# Substitutions in a minibinder against acetolactate synthase

The starting design was a helical minibinder of 76 residues, set against a surface of strands and loops on acetolactate synthase from Paracoccaceae. All structures and outcomes described here came from computation, and none was measured in an experiment.

Target sequence: MLRGAGQARTALRGAIAVVLAVTALARPISAQEDAAVEADLPPALPAGTGADAAFGPVQETGPLPVPSGPPLAVPSGIAPRWLETRMDAAGPLGLTLRFRFVAPEVAGAGYGPDRASADLQALCDGFALAHLPKDGPQPGGLVLDLADRVVPFGASDDTAVQFFEAYSIADGACHWELF

Starting design: MSKTEKNIYEILISMAKKYIAQERAKKVLTDKDKKELVEDILKKALAKFEILAPGNIEKVKKVLKIARKDIEDLVN

Here is the predicted structure of the unmutated complex.
Amino acid sequence: MLRGAGQARTALRGAIAVVLAVTALARPISAQEDAAVEADLPPALPAGTGADAAFGPVQETGPLPVPSGPPLAVPSGIAPRWLETRMDAAGPLGLTLRFRFVAPEVAGAGYGPDRASADLQALCDGFALAHLPKDGPQPGGLVLDLADRVVPFGASDDTAVQFFEAYSIADGACHWELF
Amino acid sequence: MSKTEKNIYEILISMAKKYIAQERAKKVLTDKDKKELVEDILKKALAKFEILAPGNIEKVKKVLKIARKDIEDLVN
């Protein structure tokens, strides 16, 4: 009975290991369900996890983020710089990762929605995909924000020029989301 | 409208045109379908822009009110 362990060591290895593995694997829904629940409201990602993200709207009470890193290559030839990356919880698309960029040139008279759409697509494919979280909850969608100046997240600035686009991720590429 | 509001409006109209084309490809729309499609577009747009531009929600609502007539014209 308990001492079926001797014979069960061989049969145990075969049968019990298979049963335990099957039982554990037979509840992938529970594991996925737990992951989905954890993805509901994950804590702010620590700096250096592959994306510098903060969750939810924040009231800016300290220094504003500063554009950093090299100028990024985009089809229009303007020079966006990364500003910050944020993880937005609980949207209609689920967990959303937001990449914010600044390029003073988007305020120029010749820059408009068509150029912004192409530039944002390139930023998504070339920058955002390279900076997805390596572990933890994966975003269900991406939002890219391109502005002529730093606008605090969650704020509105009538003097700023901003463009926004949302994407889903499939087959290693960003796909523009209609709705 | 501010420049950001104009950008939101242009994106909205572009999305509406594509969505209307998709719905028309599925079936011939009745007058009831057209009215429902307008409301569906406005609802979907608000939900999307709450994600896209959370700091600009009041601007988005203003743009949706302005754009309603244009979306009705696109549907009809």

The binder's first helix ran from target Ala160 and Gln162 to the hydrophobic Trp176, Leu178 and Phe179 at the target's C terminus. Its second helix reached from that terminus to target Arg98 and Phe164, while the following loop and third helix met target Ser156. Each step altered the binder, starting from the best version so far, called the working design.

## Step 1. Positions 47 and 53

Leucine was put in place of Ala47, which had no stable target contact, and isoleucine in place of Ala53, a loop residue resting on target Phe164. Predicted affinity was essentially unchanged, and neither substitution was kept. The binder shifted, but Ile53 still met Phe164 and Leu47 found no partner, suggesting that the extra bulk added little.

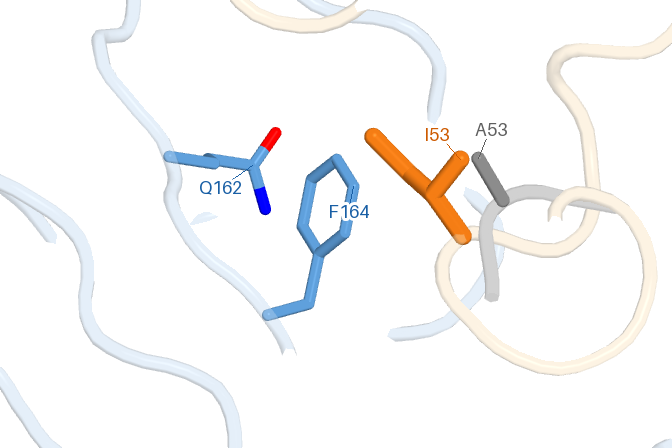
Isoleucine (orange) in place of Ala53 (gray), with target Gln162 and Phe164 (blue) and the old binder overlaid on the new pose. Here and below, any dashes link polar atoms that lie close in one sampled model; the text follows the consensus of the predictions, so the two can differ.

## Step 2. Position 47

Methionine in place of Ala47 changed the same unengaged position in the second helix. Predicted affinity held about level, and alanine stayed. Like leucine, methionine made no lasting contact with the target.

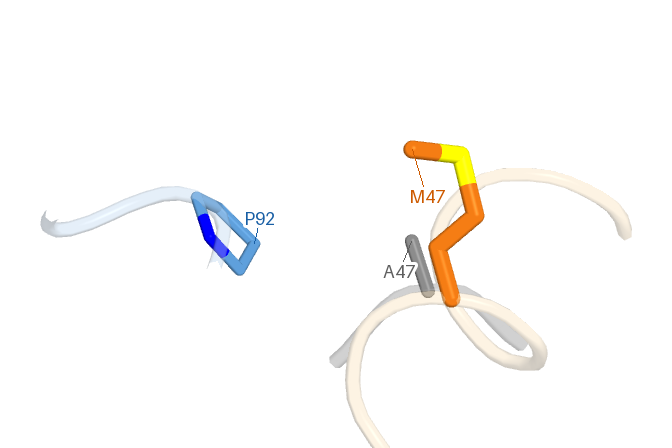
Methionine in place of Ala47, with target Pro92.

## Step 3. Position 48

Arginine was introduced in place of Lys48, which lay against target Phe179 and hydrogen-bonded to the backbone of Glu177 and Leu178. Predicted affinity increased greatly, and this became the working design. Arg48 lay against Phe179 and bonded to its backbone, while the binder shifted so that its Thr4 gained hydrogen bonds to target Asp158. The longer side chain, with its flat guanidinium group, may have allowed both ends of the interface to seat better.

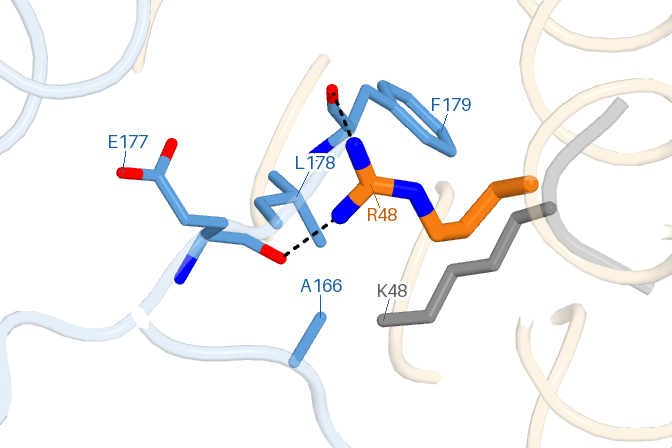
Arginine in place of Lys48, overlaid in the new pose, with target Ala166 and Glu177 to Phe179.

## Step 4. Position 18

Leucine went in place of Lys18, a first-helix residue that formed a salt bridge with target Asp114 and touched Trp176. A large decrease in predicted affinity followed. Leu18 reached target Trp176 and Leu178, but these hydrophobic contacts apparently could not make up for the lost charge pair and a looser hold on target Asp158.

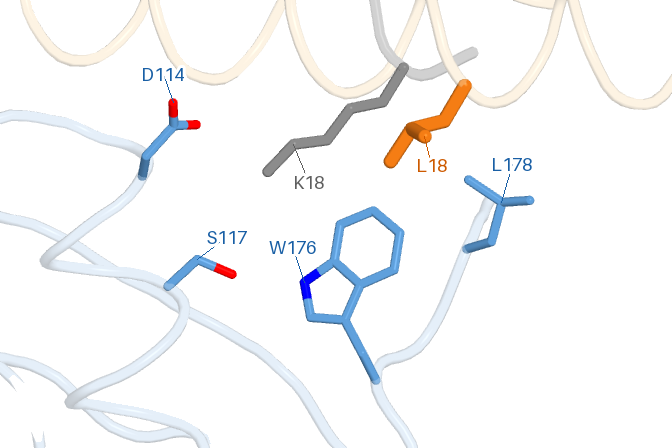
Leucine in place of Lys18, with target Asp114, Trp176 and Leu178.

## Step 5. Position 56

In the loop, aspartate was tried in place of Asn56, which hydrogen-bonded to target Ser156. Predicted affinity scarcely moved, so asparagine remained. The similarly sized aspartate also bonded to Ser156, which probably explains the tolerance.

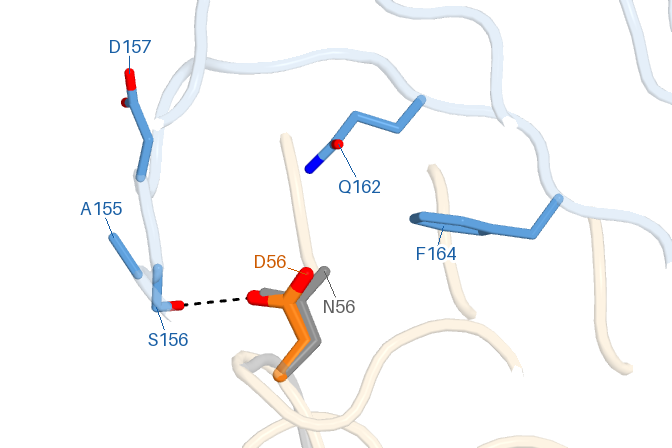
Aspartate in place of Asn56, overlaid in the new pose, with target Ala155 to Asp157.

## Step 6. Positions 11 and 51

This step combined histidine in place of Ile11 with asparagine in place of Ile51. Ile11 had contacted target Phe163, while Ile51 touched target Phe55 and bonded through its backbone to target Arg98. Predicted affinity decreased sharply. His11 only grazed target Phe164 and Glu165, although Asn51 still bonded to Arg98. Lost hydrophobic packing at either position could have been responsible.

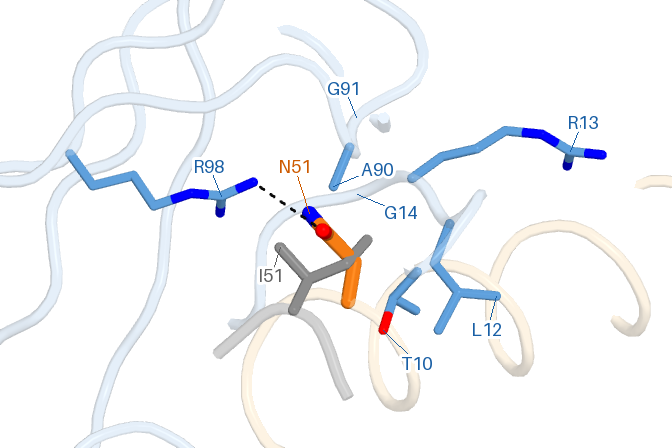
Asparagine in place of Ile51, with target residues including Ala90, Gly91 and Arg98.

## Step 7. Position 15

Isoleucine stood in place of Met15, which had nestled against target Leu178 and Phe179. The decrease in predicted affinity was large. Ile15 kept both partners and added target Trp176, but the binder's N terminus lost contacts along target Asp157 to Thr159. A branched side chain may have fitted less easily than flexible methionine, displacing the helix.

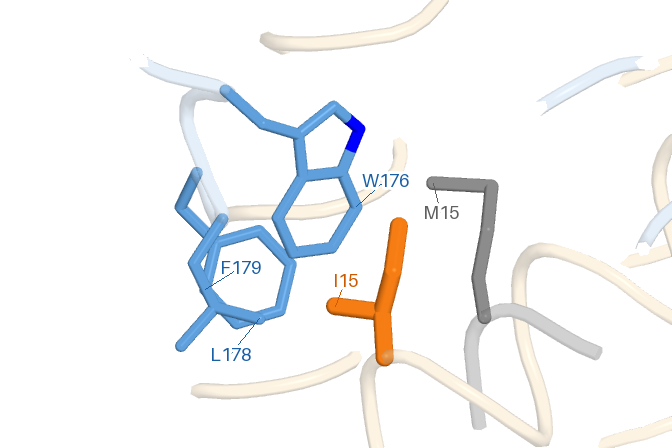
Isoleucine in place of Met15, with target Trp176, Leu178 and Phe179.

## Step 8. Position 44

Tryptophan was set in place of Lys44, which leaned on target Phe179 from the second helix. Predicted affinity decreased markedly. Trp44 found no stable contact, and binder Lys3 left target Asp158 for the backbone around target Ala107. The indole ring was perhaps too bulky to use the lysine's position.

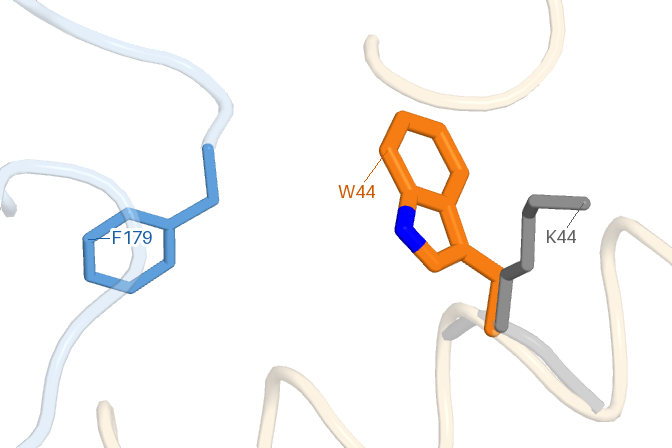
Tryptophan in place of Lys44, overlaid in the new pose, with target Phe179.

## Step 9. Position 44

Isoleucine in place of Lys44 offered target Phe179 a smaller hydrophobic neighbour. This brought a steep decrease in predicted affinity. Ile44 still touched Phe179, while binder Leu52 exchanged target Glu165 for Val143. These modest changes do not readily explain the loss, though lysine's charge may have mattered near the target's terminal carboxylate.

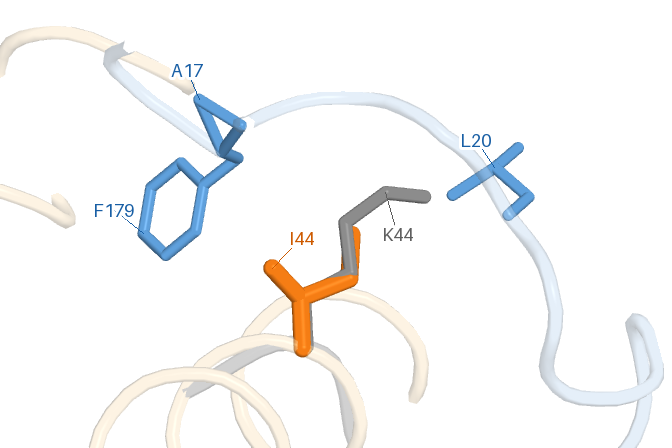
Isoleucine in place of Lys44, overlaid in the new pose, with target Ala17, Leu20 and Phe179.

## Step 10. Positions 52 and 55

Phenylalanine in place of Leu52 was paired with arginine in place of Gly55. Leu52 had covered target Phe164 to Ala166 and bonded through its backbone to Arg98, while Gly55 skimmed target Gly154 to Ser156. Predicted affinity decreased greatly. The binder adopted a different pose, with Phe52 against target Phe164 and Phe179 but no longer bonded to Arg98, and Arg55 just brushing Ser156. Either larger side chain might have caused crowding.

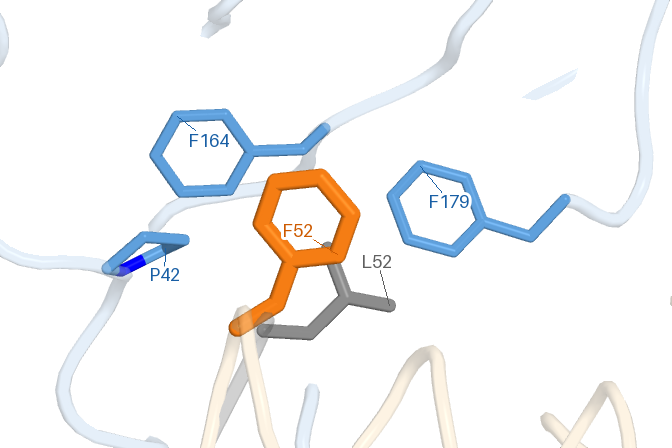
Phenylalanine in place of Leu52, overlaid in the new pose, with target Pro42, Phe164 and Phe179.

## Step 11. Positions 36 and 48

Lysine was put in place of both Glu36, which had no regular target partner, and Arg48, which held target Phe179. There was a large decrease in predicted affinity. Lys36 remained unengaged, Lys48 returned to the backbone of target Glu177 and Leu178, and the binder's N terminus lost contacts with target Asp158. Given step 3, removing the arginine was the likelier cause.

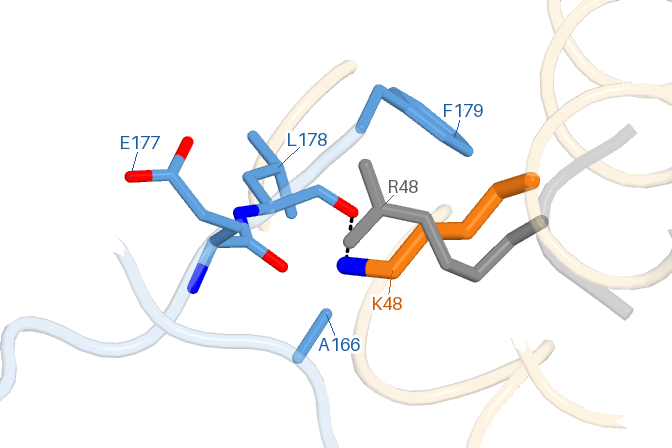
Lysine in place of Arg48, with target Ala166 and Glu177 to Phe179.

## Step 12. Position 48

Histidine in place of Arg48 shortened the side chain that bonded to the backbone of target Phe179. Predicted affinity decreased strongly. His48 preserved the packing but not the hydrogen bond, and new contacts from binder Ile41 and Ala45 to Phe179 did not compensate. Arginine's reach and hydrogen bonding together seemed to matter.

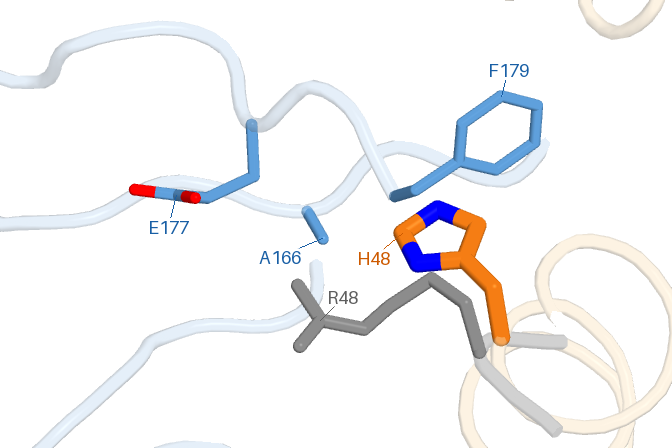
Histidine in place of Arg48, overlaid in the new pose, with target Ala166, Glu177 and Phe179.

## Step 13. Position 7

Isoleucine was tried in place of Asn7, which touched target Val161 and hydrogen-bonded to the backbone of Gln162. The result was a pronounced decrease in predicted affinity. Ile7 lay against target Val161 and Phe163, but its side chain could not hydrogen-bond, and binder Lys3 and Thr4 lost their backbone pairing with target Asp158. The amide had probably helped position the helix.

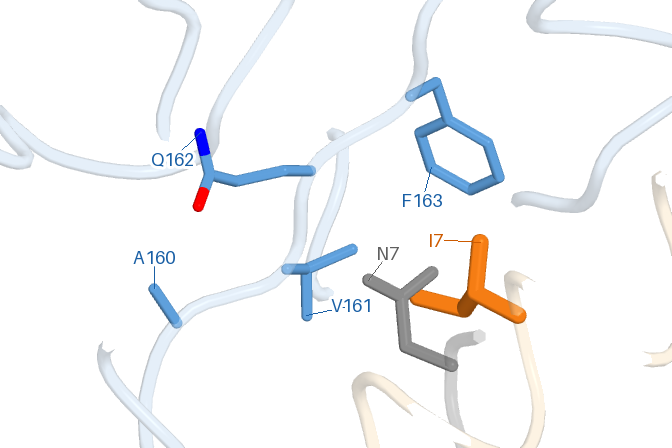
Isoleucine in place of Asn7, with target Ala160 to Phe163.

## Step 14. Position 11

Leucine in place of Ile11 moved the branch point of a side chain resting on target Phe163. Predicted affinity decreased by a wide margin. Leu11 met target Trp176 instead, and the binder lost bonds to target Asp157 and Asp158. As histidine had also left Phe163, isoleucine's particular shape appeared important.

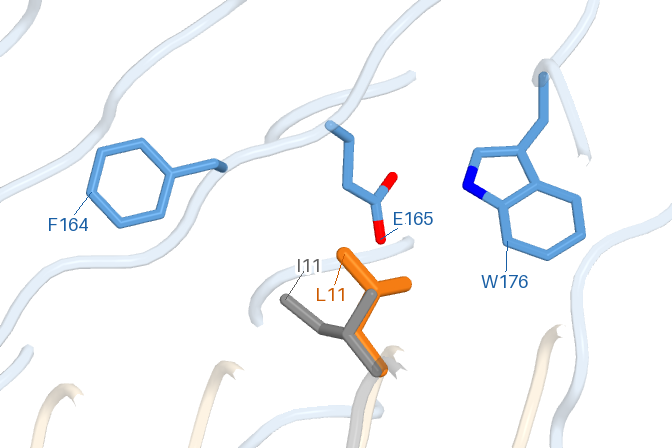
Leucine in place of Ile11, overlaid in the new pose, with target Phe164, Glu165 and Trp176.

## Step 15. Positions 44 and 52

Asparagine went in place of Lys44, beside target Phe179, and lysine in place of Leu52, over target Phe164 to Ala166. Together they decreased predicted affinity greatly. Both retained the earlier contacts and Lys52 added Phe179, although binder Lys18 left target Trp176. The contacts offered little explanation; removing a charge at position 44 or partly burying one at 52 could have been costly.

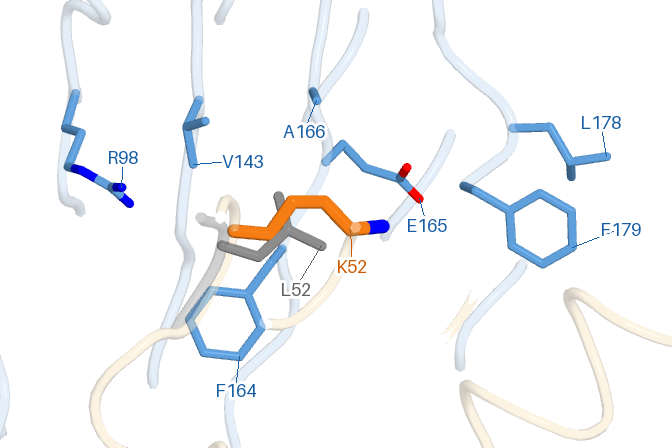
Lysine in place of Leu52, with target Arg98, Phe164 to Ala166 and Phe179.

## Step 16. Positions 4 and 55

Serine in place of Thr4 accompanied aspartate in place of Gly55. Thr4 had bonded along the target backbone from Asp157 to Ala160, whereas Gly55 hardly reached the target. Predicted affinity increased, and both substitutions joined Arg48 in the working design. Ser4 kept only the backbone pairing and packing with Asp158, Asp55 gained a bond to the backbone of target Gly154, and Arg48 gained one to target Ala166. The new loop contact may have helped, but neither substitution was tested alone.

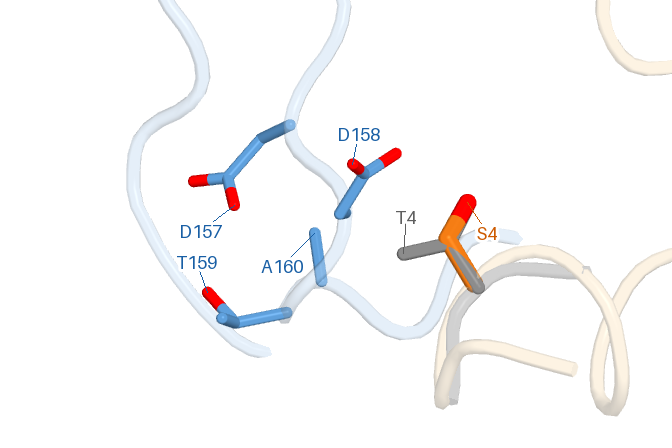
Serine in place of Thr4, with target Asp157 to Ala160.

## Step 17. Positions 3 and 55

Serine was introduced in place of Lys3, and valine in place of Asp55. Lys3 had paired backbones with target Asp158 and touched Thr159 and Val161, while Asp55 held target Gly154. Predicted affinity decreased steeply. In a different pose, Ser3 had no stable contact and Val55 merely brushed target Ser156. Losing either attachment could have unseated the binder.

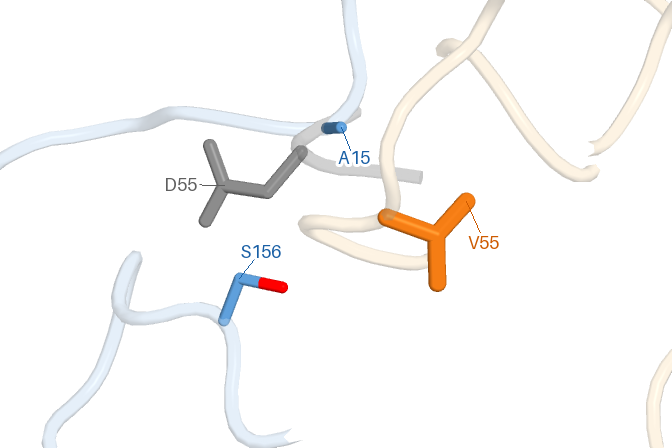
Valine in place of Asp55, overlaid in the new pose, with target Ala15 and Ser156.

## What the predictions favored

The best design came from step 16. It differed from the start by Ser4, Arg48 and Asp55, and had much higher predicted affinity and a confidently modelled interface.

Final design: MSKSEKNIYEILISMAKKYIAQERAKKVLTDKDKKELVEDILKKALARFEILAPDNIEKVKKVLKIARKDIEDLVN

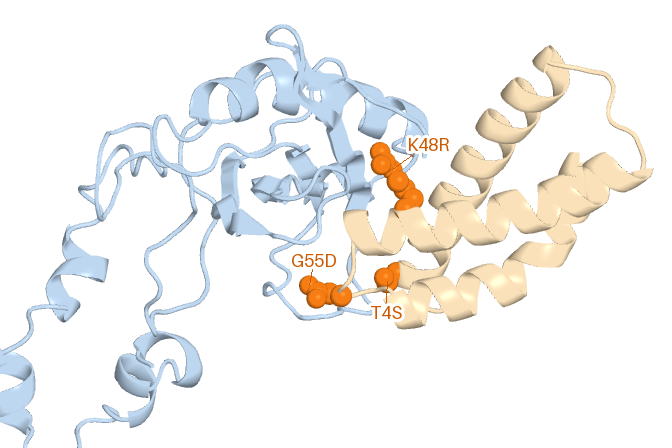
The final complex, with the target pale blue, the binder pale orange and side chains that differ from the start as orange spheres.

The predictions favored a binder that held the target's C terminus and its loop around Asp158 at once. Arginine at binder position 48 gave the clearest gain, outperforming lysine and histidine beside target Phe179. The hydrophobic centre was best served by Ile11, Met15 and Leu52, against target Phe163, Leu178 and Phe164 respectively. Around it, the preferred binder residues were polar: Asn7 for the backbone of target Gln162, Lys18 for target Asp114 and Lys44 beside the terminus. Binder Lys3, Ser4 and Asp55 secured the target loop, although their individual contributions were unresolved, and position 56 accepted asparagine or aspartate.

Extra hydrophobic bulk at positions 47 and 53 brought no predicted benefit. The changes to avoid were hydrophobic replacements at positions 7, 18 and 44, and even conservative changes of shape at 11 and 15, most of which also loosened the binder's N terminus from the target loop.